A surface crowded with arginine and lysine poses a particular problem for a binder, because these long, flexible side chains offer both charged tips and greasy stems, and they lie among leucines and isoleucines that need cover of their own. Such was the site on archaeal ribonuclease P protein component 4, a subunit of the enzyme that trims precursor tRNA. All structures and effects on binding described here came from computation, and none was measured.

Target sequence: MSRRRVPQKVLNDIGRERMDRLLGLAAEAVREDRPERARRYVEIARRIGAKTQVPLPQDVPICDGCGIPLMPGRNCTVRLGNHMVCVTCGMCGEIRRRPYLKEQSHD

Starting binder: ESPFKIMKKIAKEAVKESGGNVKKAEEAFIEKSEEVEEEYEDIFDIFYLLVDLKVFEKIINGDDDDDDDEEFEELFEELLEILQ

Predicted complex (target, then binder):
């Protein structure tokens, strides 16, 4: 039983804009070697998304183990092999494996 | 003291600590807000959802207009009722 005086699309747009800014701050915090601040920004972004019904962007990789933005060459390592992209978080050691379609784009 | 005024007071303190840098003011505001009681977490989220960098610029420049506060505070209170 909720009343929505502000249109949901407006809430979605505002929430997305704030989440994008927070994720930008999180990335900068990683570059400044401030991992707790980076995690804090991601935490707030998740709460904003929950309140405004906006999911986190899928193109911003976040560590499932410790919640930090993953920046190759900075806080994680990336390996390619067996048609998989393997990303290892340098902060907590969590490994993510995802298939990639690089060979398809060659066609 | 109203939730809006509490959050604005924290924002002003963050601006003071930032030395006039808007981005550092926002970062300091977020850090200082971590010290508020857990019951203020939703209040922080709603305040931050509505705040943009222009609010921090106005505080830095000493341009704290009460008329702007009334309109902003009314929207803040409306969203606080709706989104909790």
């Amino acid at each position: 039983m909720s009343r929505r005086r502000v249109p949901q699309k407006v809430l979605n747009d505002i929430g997305r804009e704030r989440m994008d800014r927070l994720l930008g701050l999180a990335a900068e915090a990683v570059r400044e070697d401030r991992p707790e601040r980076a995690r804090r920004y991601v935490e707030i972004a998740r709460r904003i998304g929950a309140k405004t019904q906006v999911p986190l962007p899928q193109d911003v990789p976040i560590c499932d183990g410790c919640g930090i933005p993953l920046m190759p060459g900075r806080n994680c390592t990336v390996r390619l092999g067996n048609h998989m992209v393997c990303v290892t978080c340098g902060m907590c050691g969590e490994i993510r494996r995802r298939p990639y379609l690089k060979e398809q784009s060659h066609d | 003291e109203s939730p809006f005024k509490i959050m604005k007071k924290i924002a002003k303190e963050a601006v003071k600590e930032s030395g006039g840098n808007v981005k550092k003011a926002e970062e300091a505001f977020i850090e200082k807000s971590e010290e508020v009681e857990e019951e203020y977490e939703d209040i922080f989220d709603i305040f931050y959802l509505l705040v943009d960098l222009k609010v921090f610029e106005k505080i830095i420049n000493g341009d704290d207009d009460d008329d702007d506060d009334e309109e902003f505070e009314e929207l803040f209170e409306e969203l606080l009722e709706i989104l909790q």

In the starting model, helix 2 of this acidic minibinder set glutamates against target Arg18, Arg21, Arg37 and Arg40. Helix 3 and the following loop lay along target Arg18, Arg47, Ile48 and Lys51, while helix 5 reached target Val6 and Leu11. Each mutant carried two swaps in the binder and was compared with the working design, the best one up to that point.

Binding with Glu41 to Arg and Glu81 to Ala was predicted to worsen. Glu41, in helix 3, had formed a salt bridge with target Arg47, despite lying near target Glu43. The new arginine still leaned on Arg47 but put like charges together, a plausible cause of the loss. In helix 5, Ala81 gave up only a marginal contact with target Arg3. Neither swap was kept.

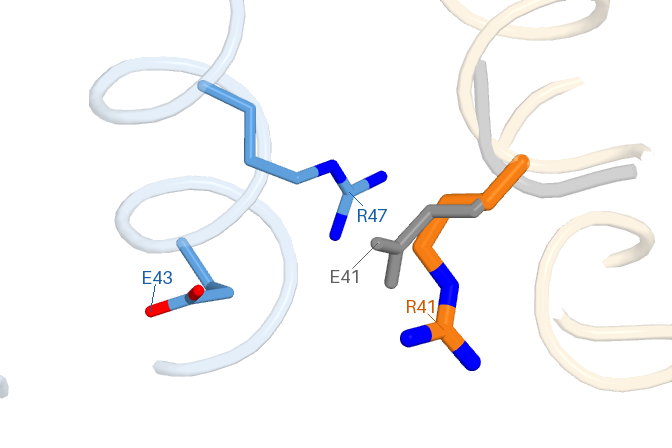
Glu41 to Arg beside target Glu43 and Arg47, with the old side chain gray, the new one orange and target residues blue. Throughout, dashed lines are the polar contacts of just the one model drawn; only those that persist from model to model count as bonds in the text.

The next mutant combined Leu53 to Ile with Leu79 to Gln, and was predicted to help binding. In helix 4, Ile53 lost the leucine's contact with target Arg21. In helix 5, Gln79 still rested against target Val6 and added hydrogen bonds to the backbone of target Arg4 and Val6. An amide can satisfy exposed loop backbone as leucine cannot, which made Gln79 the likelier contributor. Both swaps entered the working design.

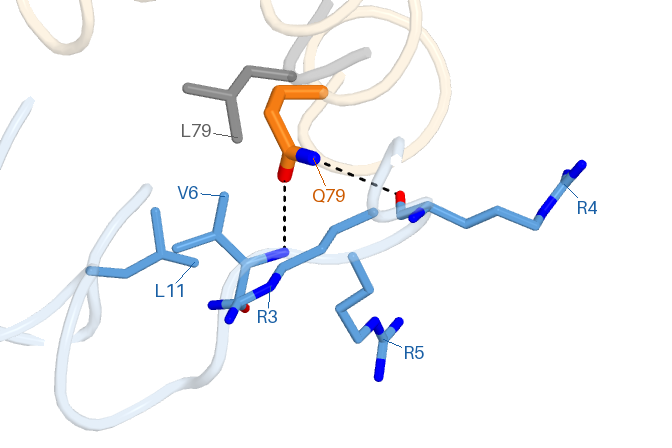
Leu79 to Gln with target Arg3, Arg4, Arg5, Val6 and Leu11.

Next to the working design, the mutant with Asp45 to Glu and Glu74 to Gln was predicted to bind about equally well. Asp45, in helix 3, had touched target Arg47 and Lys51 and paired with the charge of Arg47. The longer glutamate formed salt bridges with both but no longer packed against Lys51, so extra charge pairing brought no evident benefit. Position 74 made no lasting contact either way. The working design was unchanged.

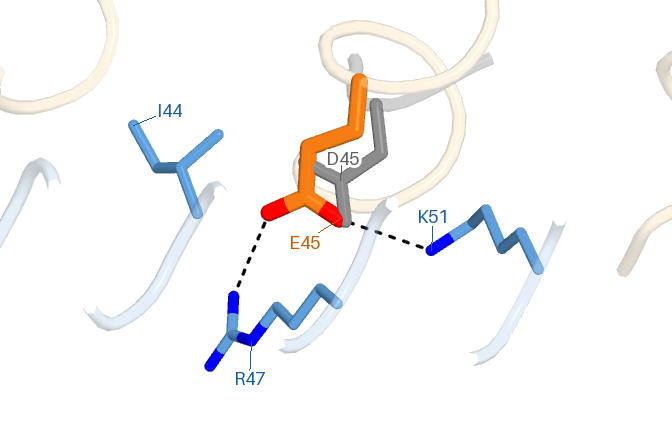
Asp45 to Glu with target Ile44, Arg47 and Lys51.

Predicted binding with Leu80 to Tyr and Ile82 to Gln worsened. Neither residue at position 80 engaged the target. Ile82, also in helix 5, had lain against target Arg5, which the glutamine only grazed, and binder Gln79 lost its bond to the target Arg4 backbone. A looser hold on the target's N-terminal loop may have outweighed a new salt bridge from binder Glu37 to target Arg40. The pair was dropped.

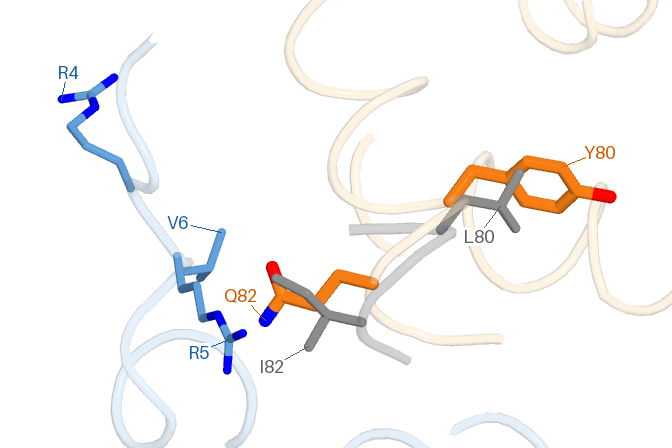
Ile82 to Gln and Leu80 to Tyr with target Arg4, Arg5 and Val6.

Glu26 to Arg and Ile30 to Met, both in helix 2, hurt predicted binding greatly. The charge reversal removed a salt bridge to target Arg21, and binder Glu27 came away from target Leu25. Met30 preserved the contact with target Tyr41 and added a backbone hydrogen bond to target Arg40. The lost charge pair was thus the more apparent defect, and the mutant was set aside.

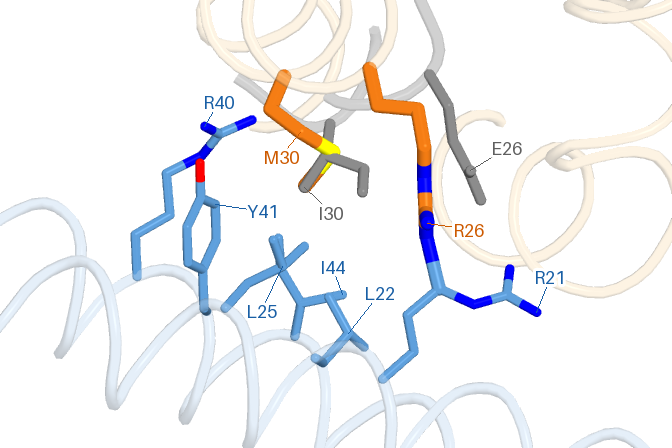
Ile30 to Met and Glu26 to Arg with target Arg21, Leu22, Leu25, Arg40, Tyr41 and Ile44.

Relative to the working design, the mutant with Ile30 to Lys and Ile82 to Val was predicted to bind far worse. It could not be placed reliably on the target, so its contacts were unknown. Lysine brought positive charge to a position that had covered target Tyr41 amid arginines, and valine shortened the side chain that had met target Arg5. Either could have contributed, and neither was retained.

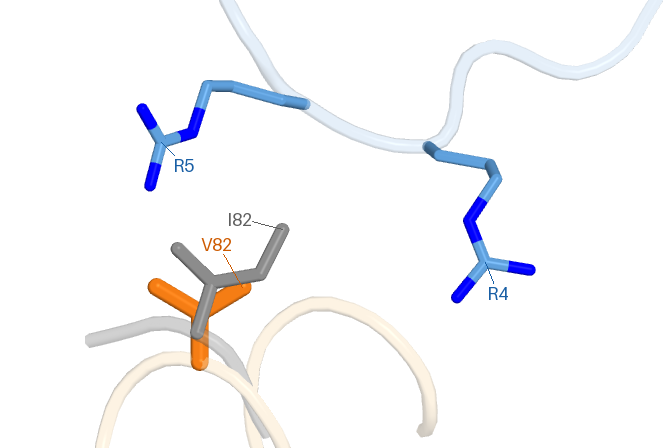
Ile82 to Val, laid onto the earlier design's pose, with target Arg4 and Arg5.

Binding with Val51 to Ile and Gln79 to Phe was predicted to worsen sharply. In the loop after helix 3, Ile51 maintained the backbone hydrogen bond to target Arg18. Phe79 touched target Val6 and Leu11 but could not donate the glutamine's hydrogen bonds. Added hydrophobic contact apparently did not replace those bonds, and both swaps were discarded.

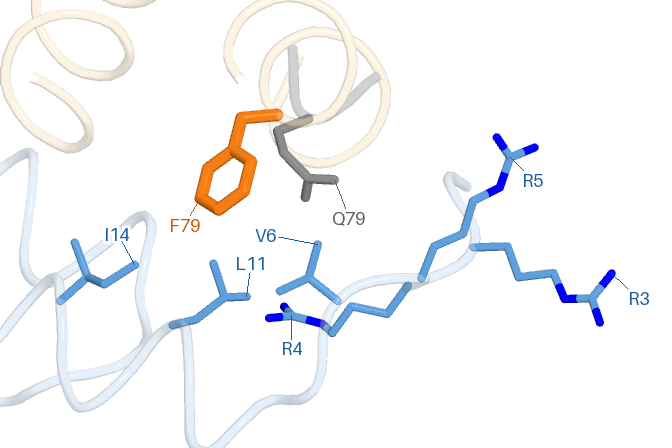
Gln79 to Phe with target Arg3, Arg4, Arg5, Val6, Leu11 and Ile14.

Another mutant paired Asp45 to Asn with Tyr48 to Arg in helix 3. It was predicted to hurt binding severely and yielded no trustworthy complex. Tyr48 had packed against target Arg18 and Leu22, with a backbone hydrogen bond to Arg18, so an arginine there would probably have met repulsion. Asn45 also removed the charge that had paired with target Arg47. The two effects could not be separated, and the working design stood.

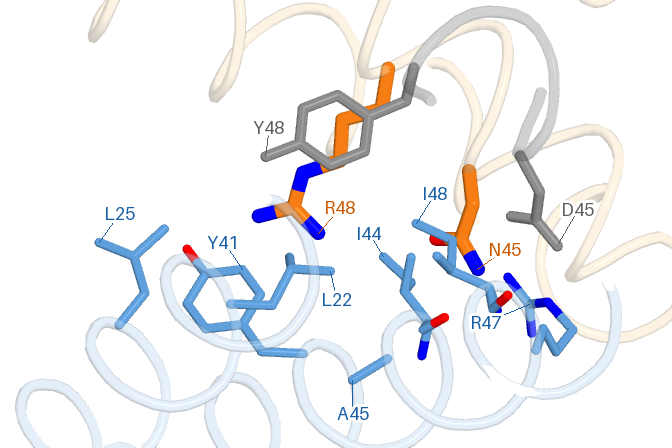
Tyr48 to Arg and Asp45 to Asn, laid onto the earlier design's pose, with target Leu22, Leu25, Tyr41, Ile44, Ala45, Arg47 and Ile48.

Against the working design, the mutant with Glu26 to Gly and Glu34 to Trp had far weaker predicted binding, again without a dependable pose. These helix 2 glutamates had formed salt bridges with target Arg21 and Arg40, respectively. Besides removing both charges, the swaps introduced a helix-destabilizing glycine and a bulky ring, any of which might have mattered. They were not carried forward.

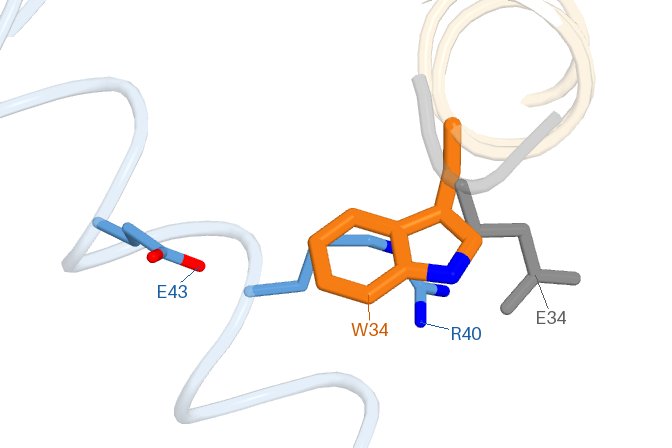
Glu34 to Trp, laid onto the earlier design's pose, with target Arg40 and Glu43.

Predicted binding with Leu50 to Asp and Glu78 to Asp fell steeply. Leu50 had only brushed target Arg18, and Asp50 made no stable contact. In helix 5, the shorter Asp78 kept little of the packing on target Arg4. Binder Ile46 and Leu49 lost target Lys51 and Ile14, while helix 2 rearranged its contacts around target Arg40. A charge at position 50 may have unsettled helix 3. The mutant was rejected.

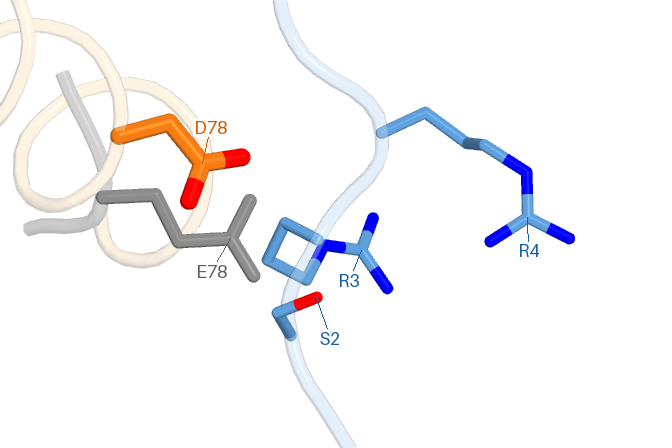
Glu78 to Asp with target Ser2, Arg3 and Arg4.

Tyr48 to Phe, together with Gln79 to Leu, was predicted to hurt binding greatly. Phe48 retained the tyrosine's contacts and also reached target Ile48. Leu79, the starting residue, still touched target Val6 but lacked the hydrogen bonds to the loop backbone. This again pointed to the value of the amide, although a cost from losing the tyrosine hydroxyl could not be excluded. Neither swap was adopted.

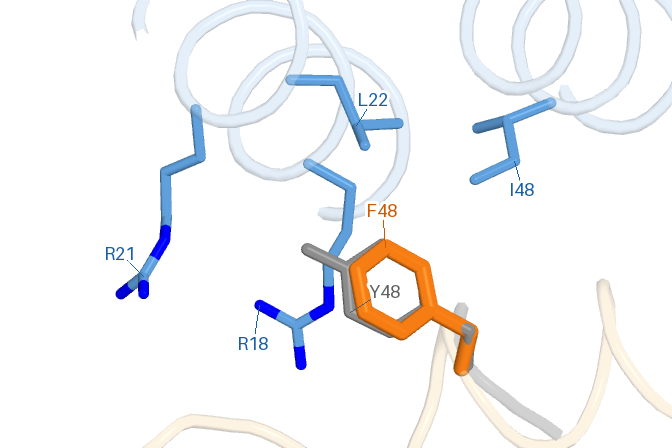
Tyr48 to Phe with target Arg18, Arg21, Leu22 and Ile48.

Next to the working design, the mutant with Leu49 to Trp and Glu78 to Trp was predicted to bind much worse. Leu49, in helix 3, had fitted among target Ile14, Ile48 and Thr52. Trp49 reached target Leu11 but lost Ile48 and a backbone hydrogen bond to target Arg18, while Trp78 left target Arg4 for Val6. Binder Glu41 lost its salt bridge and Gln79 part of its grip, suggesting that the large rings displaced their surroundings. Both were dropped.

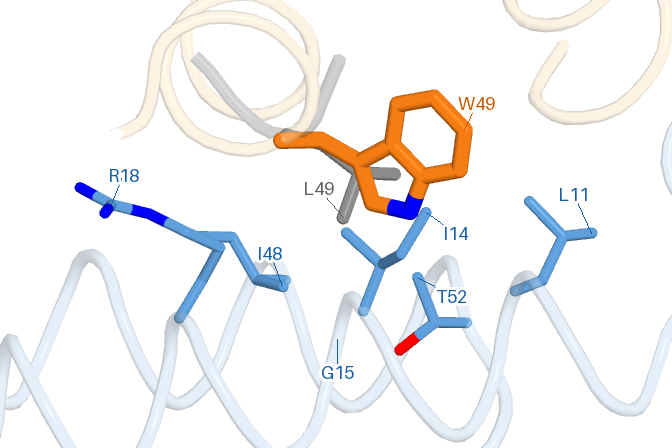
Leu49 to Trp with target Leu11, Ile14, Gly15, Arg18, Ile48 and Thr52.

Binding with Glu74 to Asp and Leu75 to Met was predicted to hold about level. These helix 5 positions had been largely out of contact, and now packed against target Arg4 and Val6, respectively. However, binder Glu34 lost its salt bridge to target Arg40, and Gln79 its bond to the Arg4 backbone. Gains and losses may have cancelled, and the working design remained as before.

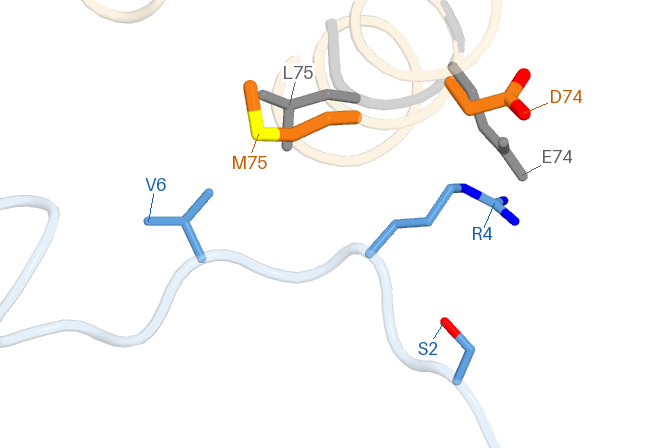
Leu75 to Met and Glu74 to Asp with target Ser2, Arg4 and Val6.

The following mutant carried Asp45 to Thr and Glu78 to Asp, which helped predicted binding. Thr45 gave up the salt bridge to target Arg47 but still packed against it, and exchanged target Lys51 for Ile48, a neighbor suited to its methyl group. Asp78 now lay against target Arg3 and hydrogen-bonded to the Arg4 backbone. Binder Glu41 replaced Glu34 as the charge partner of target Arg40, and binder Ser33 and Leu83 gained backbone hydrogen bonds to target Arg40 and Lys51. Asp78 had fared very differently alongside Asp50, so its partner swap evidently mattered. Both swaps joined the working design.

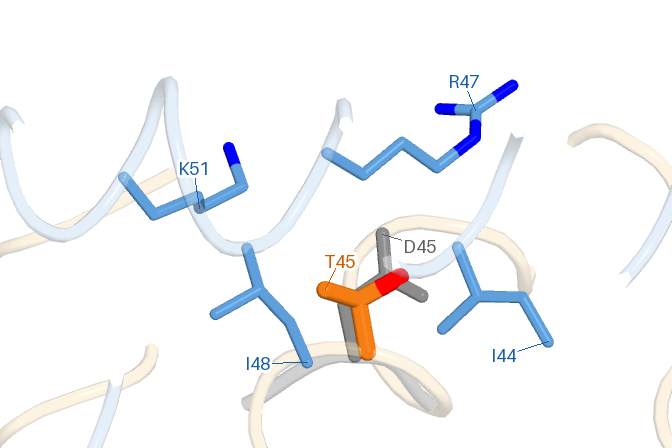
Asp45 to Thr with target Ile44, Arg47, Ile48 and Lys51.

Compared with this working design, the mutant with Leu49 to Met and Ile82 to Gln was predicted to bind far worse. Met49 traded target Ile14 for Ile48. Gln82 hydrogen-bonded to target Arg5 but lost the isoleucine's contact with Arg3. Binder Gln79 again released the Arg4 backbone, and Glu34 lost a salt bridge to target Arg37. The branched originals may have fitted more snugly, and they were retained.

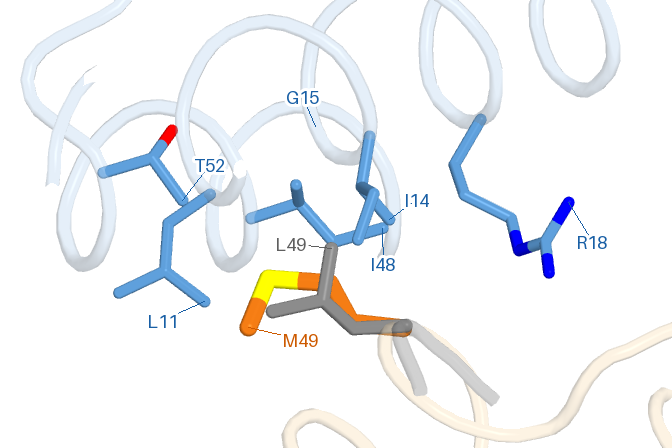
Leu49 to Met with target Leu11, Ile14, Gly15, Arg18, Ile48 and Thr52.

Binding with Leu50 to Phe and Asp65 to Thr was predicted to worsen. Whereas leucine had scarcely met target Arg18, Phe50 reached a hydrophobic patch of target Val6, Leu11 and Ile14. Position 65, in a loop, stayed clear of the target. Further contacts appeared elsewhere, so the interface did not account for the decline. The pair was not kept.

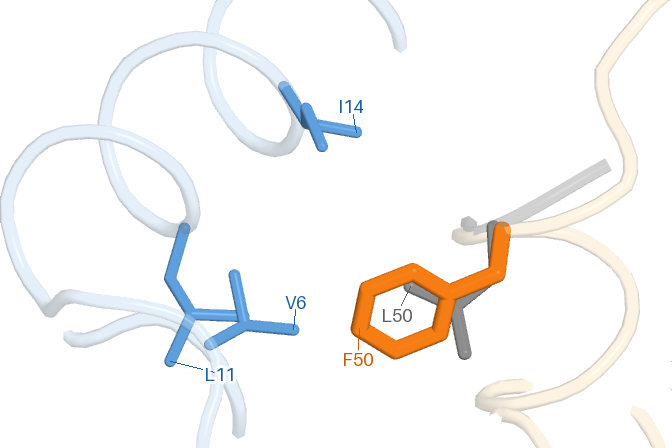
Leu50 to Phe with target Val6, Leu11 and Ile14.

Leu50 to Phe with Phe72 to Met also hurt predicted binding. Phe50 covered the same patch, and position 72, in helix 5, made no steady contact before or after. Helix 2 gained a salt bridge to target Glu28 but lost contacts with target Arg37 and Arg40. Two declines with different partners cast suspicion on Phe50, whose ring may have disturbed the binder's own packing. This pair was also set aside.

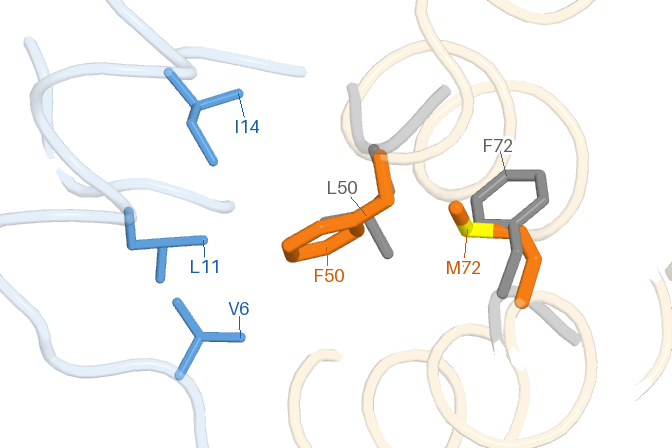
Leu50 to Phe and Phe72 to Met with target Val6, Leu11 and Ile14.

The best design overall therefore carried Asp45 to Thr, Leu53 to Ile, Glu78 to Asp and Leu79 to Gln. It had a confidently modelled interface and was predicted to bind far better than the starting binder.

Final binder: ESPFKIMKKIAKEAVKESGGNVKKAEEAFIEKSEEVEEEYEDIFTIFYLLVDIKVFEKIINGDDDDDDDEEFEELFEDQLEILQ

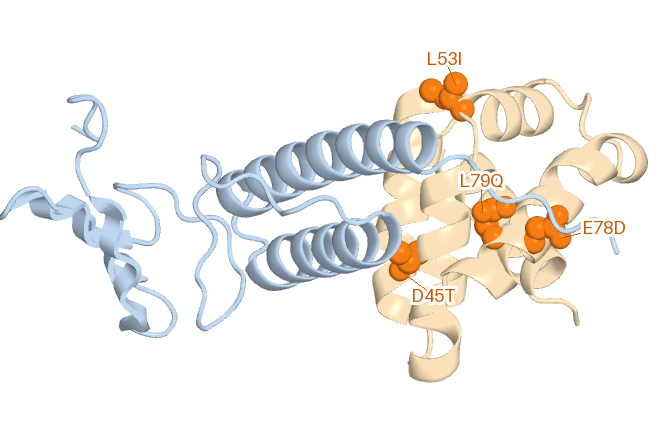
The whole final complex, with the target pale blue, the binder pale orange and side chains that differ from the start as orange spheres.

Because swaps came in pairs, the preferences at single positions remained inferences. At the center, the predictions favored binder Tyr48 against target Arg18, Leu22 and Ile48, Leu49 against target Ile14 and Thr52, and a small, neutral Thr45 against target Arg47 and Ile48. Backbone hydrogen bonds from binder positions 48, 49 and 51 held target Arg18. Around this core, they favored acids at binder positions 26, 31, 34, 41 and 42, facing target Arg21, Arg37, Arg40 and Lys51, with hydrophobic Ile30 covering target Leu25 and Tyr41. At the target's N-terminal loop, they favored side chains that bond to exposed backbone, namely binder Gln79 and Asp78, supported by nonpolar Ile82 against target Arg3 and Arg5.

The predictions disfavored mutants that placed positive charge at binder positions 26, 30, 41 or 48, or replaced Gln79 with a hydrophobic residue. They likewise disfavored those with Trp or Met at position 49, Asp or Phe at 50, and Gln or Val at 82. Overall, they favored close-fitting side chains and backbone hydrogen bonds within an acidic rim over added hydrophobic bulk.